# Reshaping a nanobody against a DUF6314 protein

The target is a DUF6314 domain-containing protein from Rhodobacterales.

Target sequence: MLTLADFAGTWRLHRTIEDHLGPPGRFEGVASLRPEGDGLRYREDGVLRLGDGPAMAAHRDYLWHHAGDLIEVRFPDGRPFHAFRPEGCAPGTDHPCGLDLYRVTYDVTAWPAWGTEWVVTGPAKDYRMRSAYRRA

Starting nanobody sequence: EVQLVESGGGLVQPGGSLRLSCAASDYDESGNLMGWYRQAPGKGREFVAAIGDFLMIAYADSVKGRFTISRDNSKNTVYLQMNSLRAEDTAVYYCAALDNGFGIKFYWGQGTQVTVSS

Predicted complex (target, then binder):
Amino acid sequence: MLTLADFAGTWRLHRTIEDHLGPPGRFEGVASLRPEGDGLRYREDGVLRLGDGPAMAAHRDYLWHHAGDLIEVRFPDGRPFHAFRPEGCAPGTDHPCGLDLYRVTYDVTAWPAWGTEWVVTGPAKDYRMRSAYRRA
Amino acid sequence: EVQLVESGGGLVQPGGSLRLSCAASDYDESGNLMGWYRQAPGKGREFVAAIGDFLMIAYADSVKGRFTISRDNSKNTVYLQMNSLRAEDTAVYYCAALDNGFGIKFYWGQGTQVTVSS
Repeated sequence: MLTLADFAGTWRLHRTIEDHLGPPGRFEGVASLRPEGDGLRYREDGVLRLGDGPAMAAHRDYLWHHAGDLIEVRFPDGRPFHAFRPEGCAPGTDHPCGLDLYRVTYDVTAWPAWGTEWVVTGPAKDYRMRSAYRRA
Repeated sequence: EVQLVESGGGLVQPGGSLRLSCAASDYDESGNLMGWYRQAPGKGREFVAAIGDFLMIAYADSVKGRFTISRDNSKNTVYLQMNSLRAEDTAVYYCAALDNGFGIKFYWGQGTQVTVSS
């Protein structure tokens, strides 16, 4: 079972978005997990494209902490987002937001390559987002 | 029906700053991409900045480092802080909201004029 420290460092990131209600998306970039407080600060930077639209410089940030055997992921302001077990290929905790539901799976079976899959459903949402990470 | 009301436009000198606001009504459960587009005279509408699902933040290359988008969830309001303004930033700025995660169903505000002039 991996620990939080195993994720530290810099990762090449490729992401696809399969949207049933809109154009497909792609993101190429770099993710870093660097010590901050008693956890890690997750930061990704890259280029997002939706359908045939223009390239957009995009980023997002999270805070990662140990929560027993789990890794808890929070938004930058500290609000909870989800948690996952860094072992095998397993679902993390769901994230409900209003009428939307965000479901995640983490796959660390090919470590140090790892990935996530988000399935997002709601009255106006129906998409799947897959991210692949490799050491930079 | 989603309604978007922009404010904060005006006349400013090169190098100056403005802060745009966009208040949304009836834009509740779908918490989708909100952002800003702009249209200069004689040009098409172009993407400026957005914040959306997973708190992903995106900028056009031309404004990266000068503009900052932020969101106040309690007021259902998105802000665009525009610093180091240039004549090329002169445009009508439109607030936009998408009704689904990464889709293209847009709701638009009426626009607010930003003029950068010596």

All structures and binding changes here are computed rather than measured, and reflect how a structure prediction model rates each variant's interface.

## CDR2 and the neighbouring loops

Q: What does D53E/Y59L/G101V do to the starting binder?

A: Predicted affinity falls sharply, so the start remains the working design. Binder D53 ordinarily forms a salt bridge with target K125 and hydrogen bonds with target Y102 and Y127. Binder Y59 pairs its backbone with target A57, and binder G101 grazes target K125. The variant cannot be placed reliably. A longer acid may fit poorly at position 53, but any of the three substitutions could be responsible.

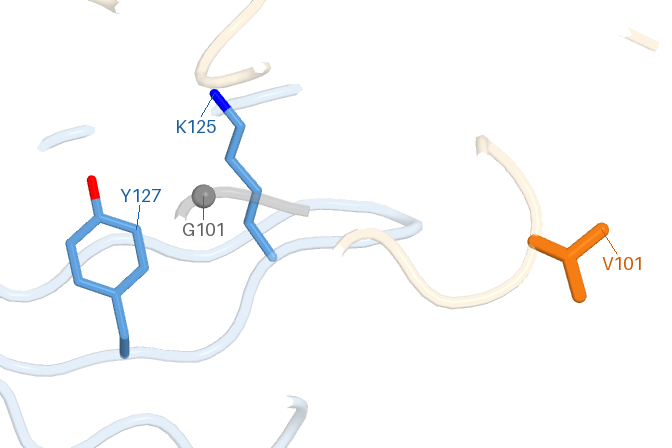
G101V is overlaid on the earlier pose, with the old side chain gray, the new one orange, and target K125 and Y127 blue. The close-ups each come from a single predicted structure, whose polar contacts are dashed; the text goes by what most predictions agree on, which may be fewer bonds.

Q: How does the CDR2 substitution F54D fare?

A: It ranks lower and is set aside. Binder F54 nestles among target R60, F81, Y102, W118, V120, Y127 and M129, whereas aspartate only brushes target H59. The binder shifts, and its D53 loses packing with target Y102 and the hydrogen bond to target Y127. A small, charged group probably cannot satisfy this largely hydrophobic pocket.

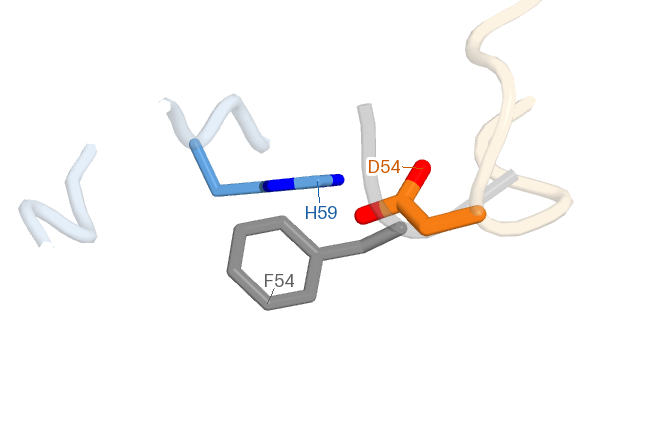
F54D is shown near target H59, with the old binder overlaid on the new pose.

Q: What follows from F102L in CDR3?

A: The modelled interaction gets much weaker, and phenylalanine stays. Binder F102 lies against target I17, L50 and Y127, but no dependable arrangement emerges with leucine. Both residues are hydrophobic, so the ring's reach and breadth seem to matter in this design.

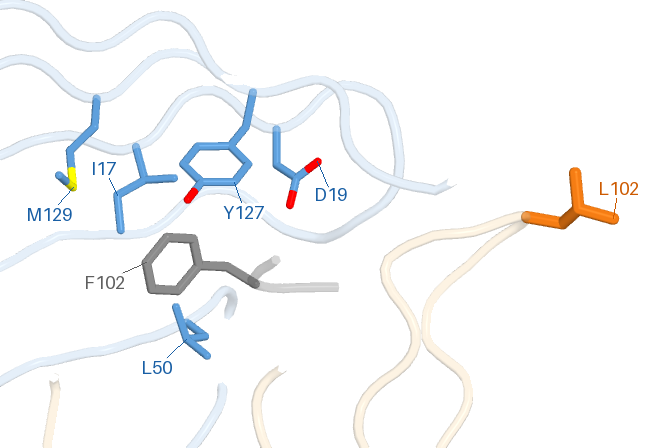
F102L is overlaid on the earlier pose near target I17, L50 and Y127.

Q: What happens with F54V/I57K, both in CDR2?

A: This variant is predicted to bind far more weakly and is dropped. Valine removes the pocket-filling ring, while lysine replaces an isoleucine that rests against target H59 and shares a backbone hydrogen bond with it. Lost hydrophobic packing is a plausible cause, though the new contacts are uncertain and the two effects cannot be separated.

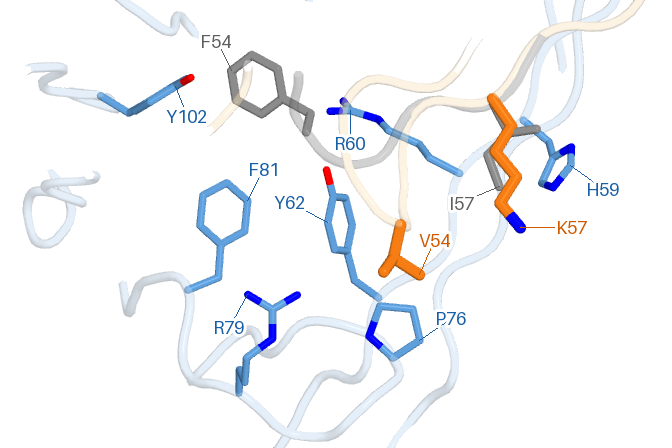
F54V/I57K is overlaid on the earlier pose near target H59, Y62, F81 and Y102.

Q: Where does D53L/Y59F/D99E rank?

A: It ranks far lower, leaving the working design unchanged. Leucine cannot supply the salt bridge or side-chain hydrogen bonds of binder D53. That makes it a natural suspect, since binder Y59 bonds through its backbone and binder D99 only skims target A124. With three substitutions and no trustworthy placement, this remains an inference.

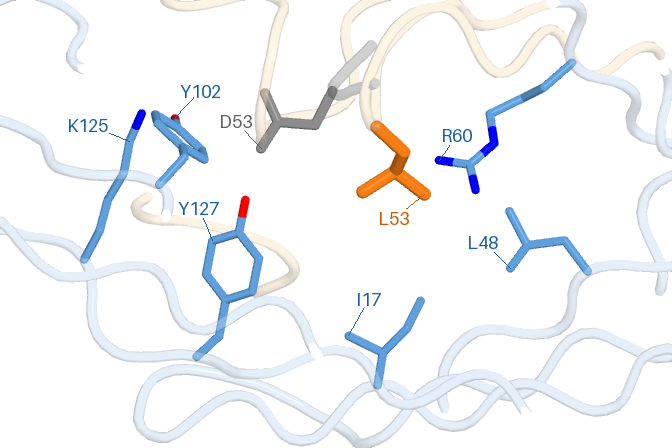
D53L is shown with target Y102, K125 and Y127.

Q: How does E29M/M56D/G103R, one substitution in each CDR, compare?

A: It is expected to reduce affinity greatly and is not kept. Binder M56 normally contacts target F27, A58 and R60, while binder E29 and G103 make only glancing contacts. Aspartate may sacrifice methionine's packing, or arginine may crowd the target loop around G22, but the modelled complex is too uncertain to tell.

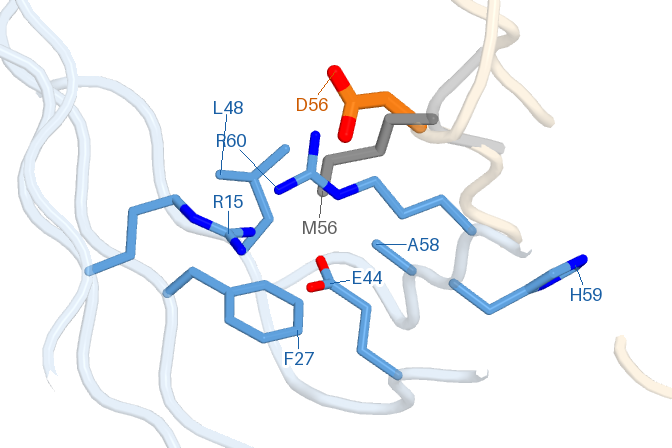
M56D is overlaid on the earlier pose near target F27, A58 and R60.

## CDR3 and the edge of CDR2

Q: What is the effect of N100G in CDR3?

A: Predicted affinity rises, and this variant becomes the working design. Asparagine presses against target A124 and K125, which glycine scarcely reaches. Meanwhile binder I104 trades its contact with target P23 for one with target L21. The contacts offer no clear explanation, though glycine's flexible backbone may let the loop settle more comfortably.

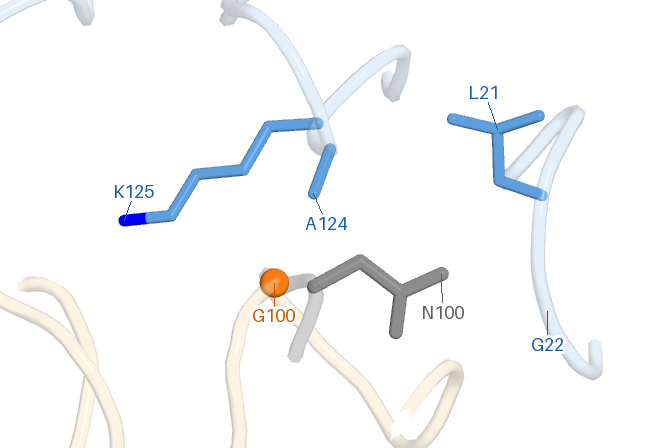
N100G is shown with target L21, G22, A124 and K125.

Q: What does adding A58V/G101L do?

A: The modelled interaction gets stronger, and both substitutions carry forward. Two small residues that hardly meet the target now pack against it: binder V58 against target L48 and M56, and binder L101 against target I17 and Y127. Binder F102 gives up its own contact with target Y127. Fuller coverage of hydrophobic surface probably helps, although neither substitution is tested alone.

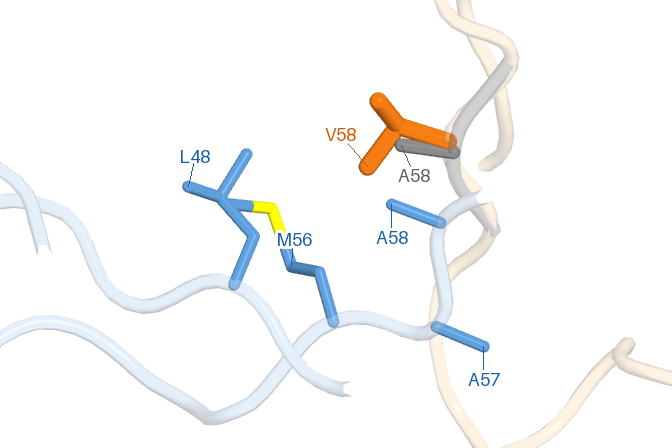
A58V is shown with target L48, M56, A57 and A58.

## The aromatic pocket and its rim

Q: How does the binder respond to F54L/L55I?

A: Its predicted affinity drops steeply, so both substitutions are discarded. In the working design, F54 fills the target's aromatic pocket and L55 leans on target F75. The variant has no reliable binding position despite staying hydrophobic, which suggests that shape matters at one or both sites.

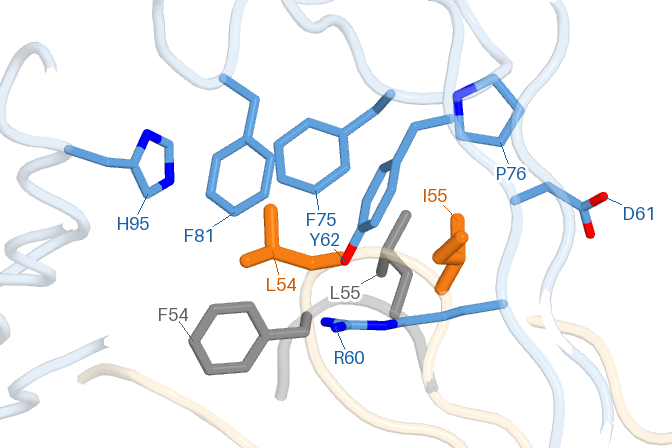
F54L/L55I is overlaid on the earlier pose near target Y62, F75 and F81.

Q: What does D53N do on its own?

A: The variant ranks far lower, and aspartate stays. Binder D53 hydrogen bonds with target Y102 and Y127 and pairs with the positive charge of target K125. Asparagine is similar in size but neutral. Its contacts cannot be assigned with confidence, but the result suggests that this design needs an acidic partner for that lysine.

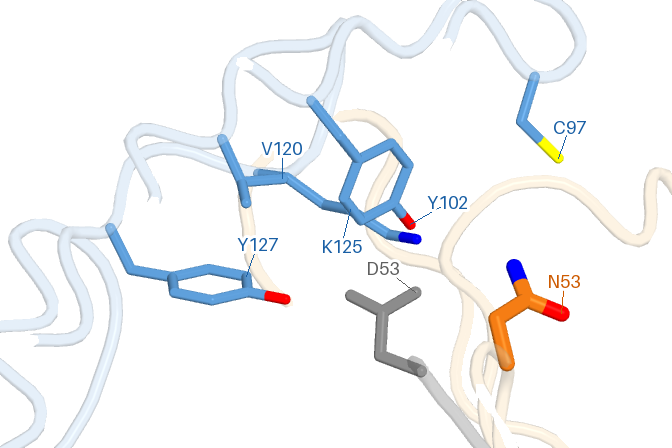
D53N is overlaid on the earlier pose near target Y102, K125 and Y127.

Q: What comes of L101R/F102I in CDR3?

A: Predicted affinity is about the same, so the working design stands. Binder R101 preserves the packing with target I17 and Y127, adding a salt bridge to target D19 and a hydrogen bond to the backbone of target P23. Binder I102 retains target L50 but loses target L48. That loss, or the cost of stripping water from charged groups, may offset the new bonds.

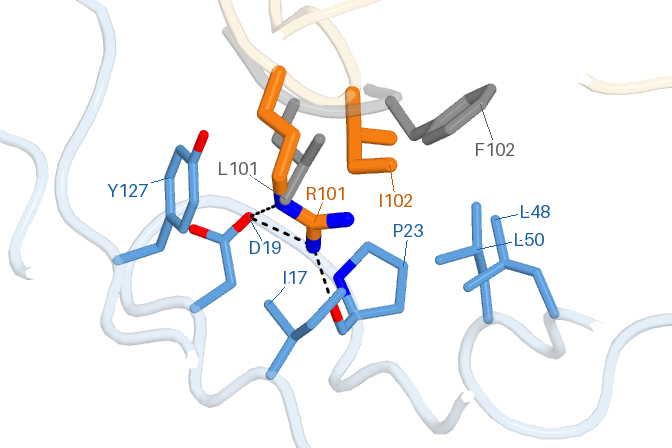
L101R/F102I is shown with target I17, D19, P23, L48, L50 and Y127.

Q: How does L33D/F54V, spanning CDR1 and CDR2, perform?

A: It is predicted to bind more weakly and is not adopted. Neither residue at binder position 33 makes a lasting target contact. Binder V54 keeps the backbone hydrogen bond to target Y62 and meets target F75, F81 and Y102, but loses the ring's contacts with target R60, W118, V120, Y127 and M129. An underfilled pocket is the likeliest explanation.

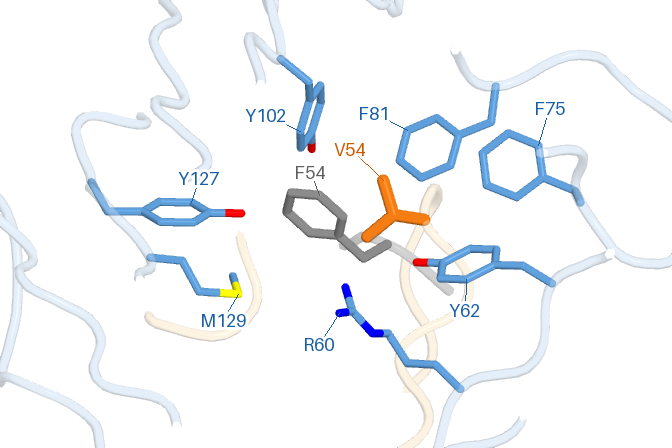
F54V is shown with target Y62, F75, F81 and Y102.

## Around the target's K125 and nearby loops

Q: What results from L33D/D99A/K105P, in CDR1 and CDR3?

A: The combination is expected to enhance affinity and becomes the working design. This time binder D33 forms a salt bridge with target K125. Binder A99, like the aspartate it replaces, only grazes the target, and position 105 still makes no steady contact. Yet binder G100 gains a backbone hydrogen bond with target A124, binder L101 gains one to target D19, and binder I104 meets target G22. Some packing with target L48, L50 and A58 is lost. The added charge pair and a reshaped CDR3 may both contribute.

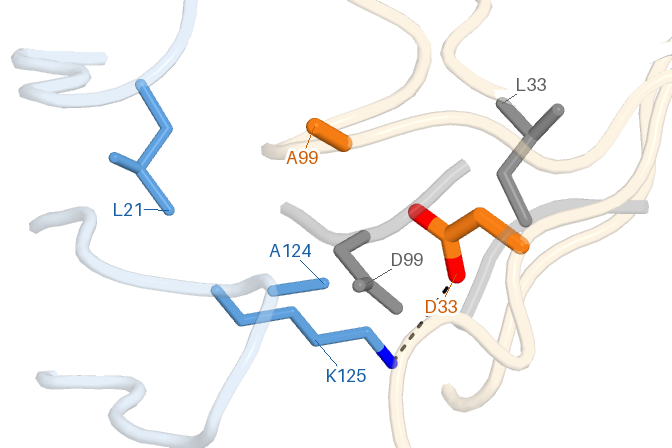
D99A and L33D are shown near target L21, A124 and K125, with the old binder overlaid on the new pose.

Q: Where does G31T/D53N stand against this design?

A: It ranks about level and is not carried forward. Binder N53 loses the salt bridge but still hydrogen bonds with target Y102. Binder T31, replacing a glycine with little contact, meets target G98 and makes a backbone hydrogen bond to target K125. The contrast with D53N alone may arise because binder D33 now partners that lysine, although G31T could also compensate.

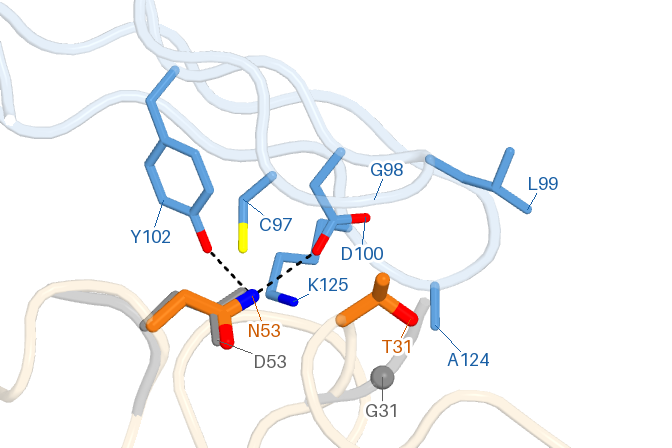
G31T/D53N is shown with target C97, G98, Y102 and K125.

Q: What does S30E/F102Q/I104R change?

A: The modelled interaction holds roughly steady, and the working design is retained. Binder position 30 stays peripheral. Binder Q102 rests against target G22, P23 and L50, whereas F102 now only brushes the target. Binder R104 trades contact with target G22 for packing and a hydrogen bond at target L21. Losing the backbone hydrogen bonds of binder G100 and L101 may cancel these gains.

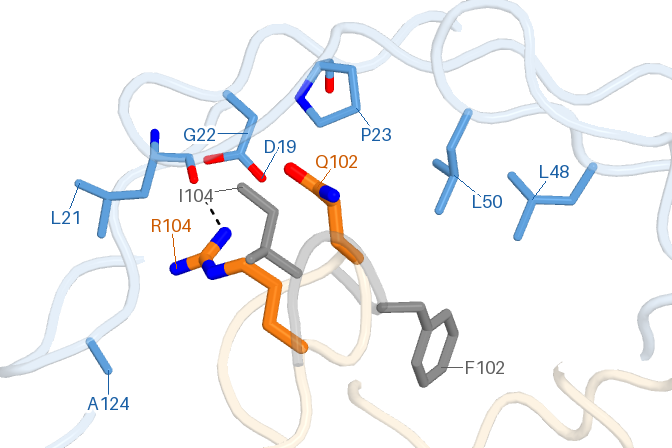
F102Q and I104R are shown with target L21, G22, P23 and L50.

## The whole interface

The best design overall carries L33D/A58V/D99A/N100G/G101L/K105P and ranks far higher than the start.

Final sequence: EVQLVESGGGLVQPGGSLRLSCAASDYDESGNDMGWYRQAPGKGREFVAAIGDFLMIVYADSVKGRFTISRDNSKNTVYLQMNSLRAEDTAVYYCAALAGLFGIPFYWGQGTQVTVSS

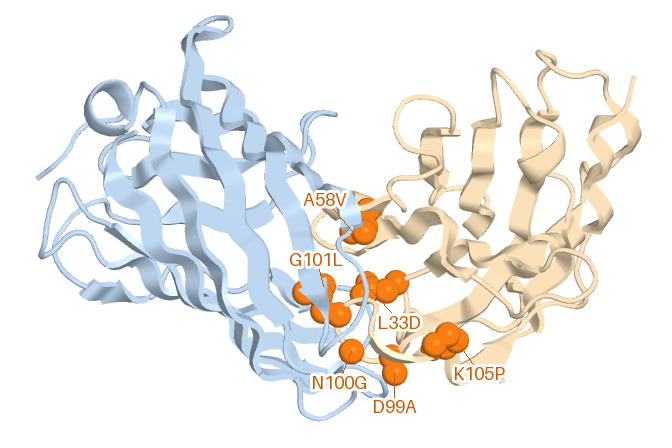
The final complex is shown with the target pale blue, the binder pale orange and the side chains that differ from the start as orange spheres.

The predictions favor a binder anchored by CDR2, with phenylalanine at position 54 filling the aromatic pocket and the backbones of binder I57 and Y59 paired with target H59 and A57. They also favor an acid beside target K125, supplied in the best design by binder D53 and D33.

Around that core, the preferred binder has hydrophobic side chains at positions 55 to 58, glycine at 100, and a residue at 101 long enough to cover target I17 and Y127. Alanine at binder position 99 and proline at 105 are supported only as a set with D33.

The changes to avoid are shrinking or charging binder F54, leaving target K125 without an acidic partner, and trimming binder F102 before position 101 covers the neighbouring hydrophobic surface. Extra polar contacts at the rim bring no clear predicted gain in variants that give up other contacts.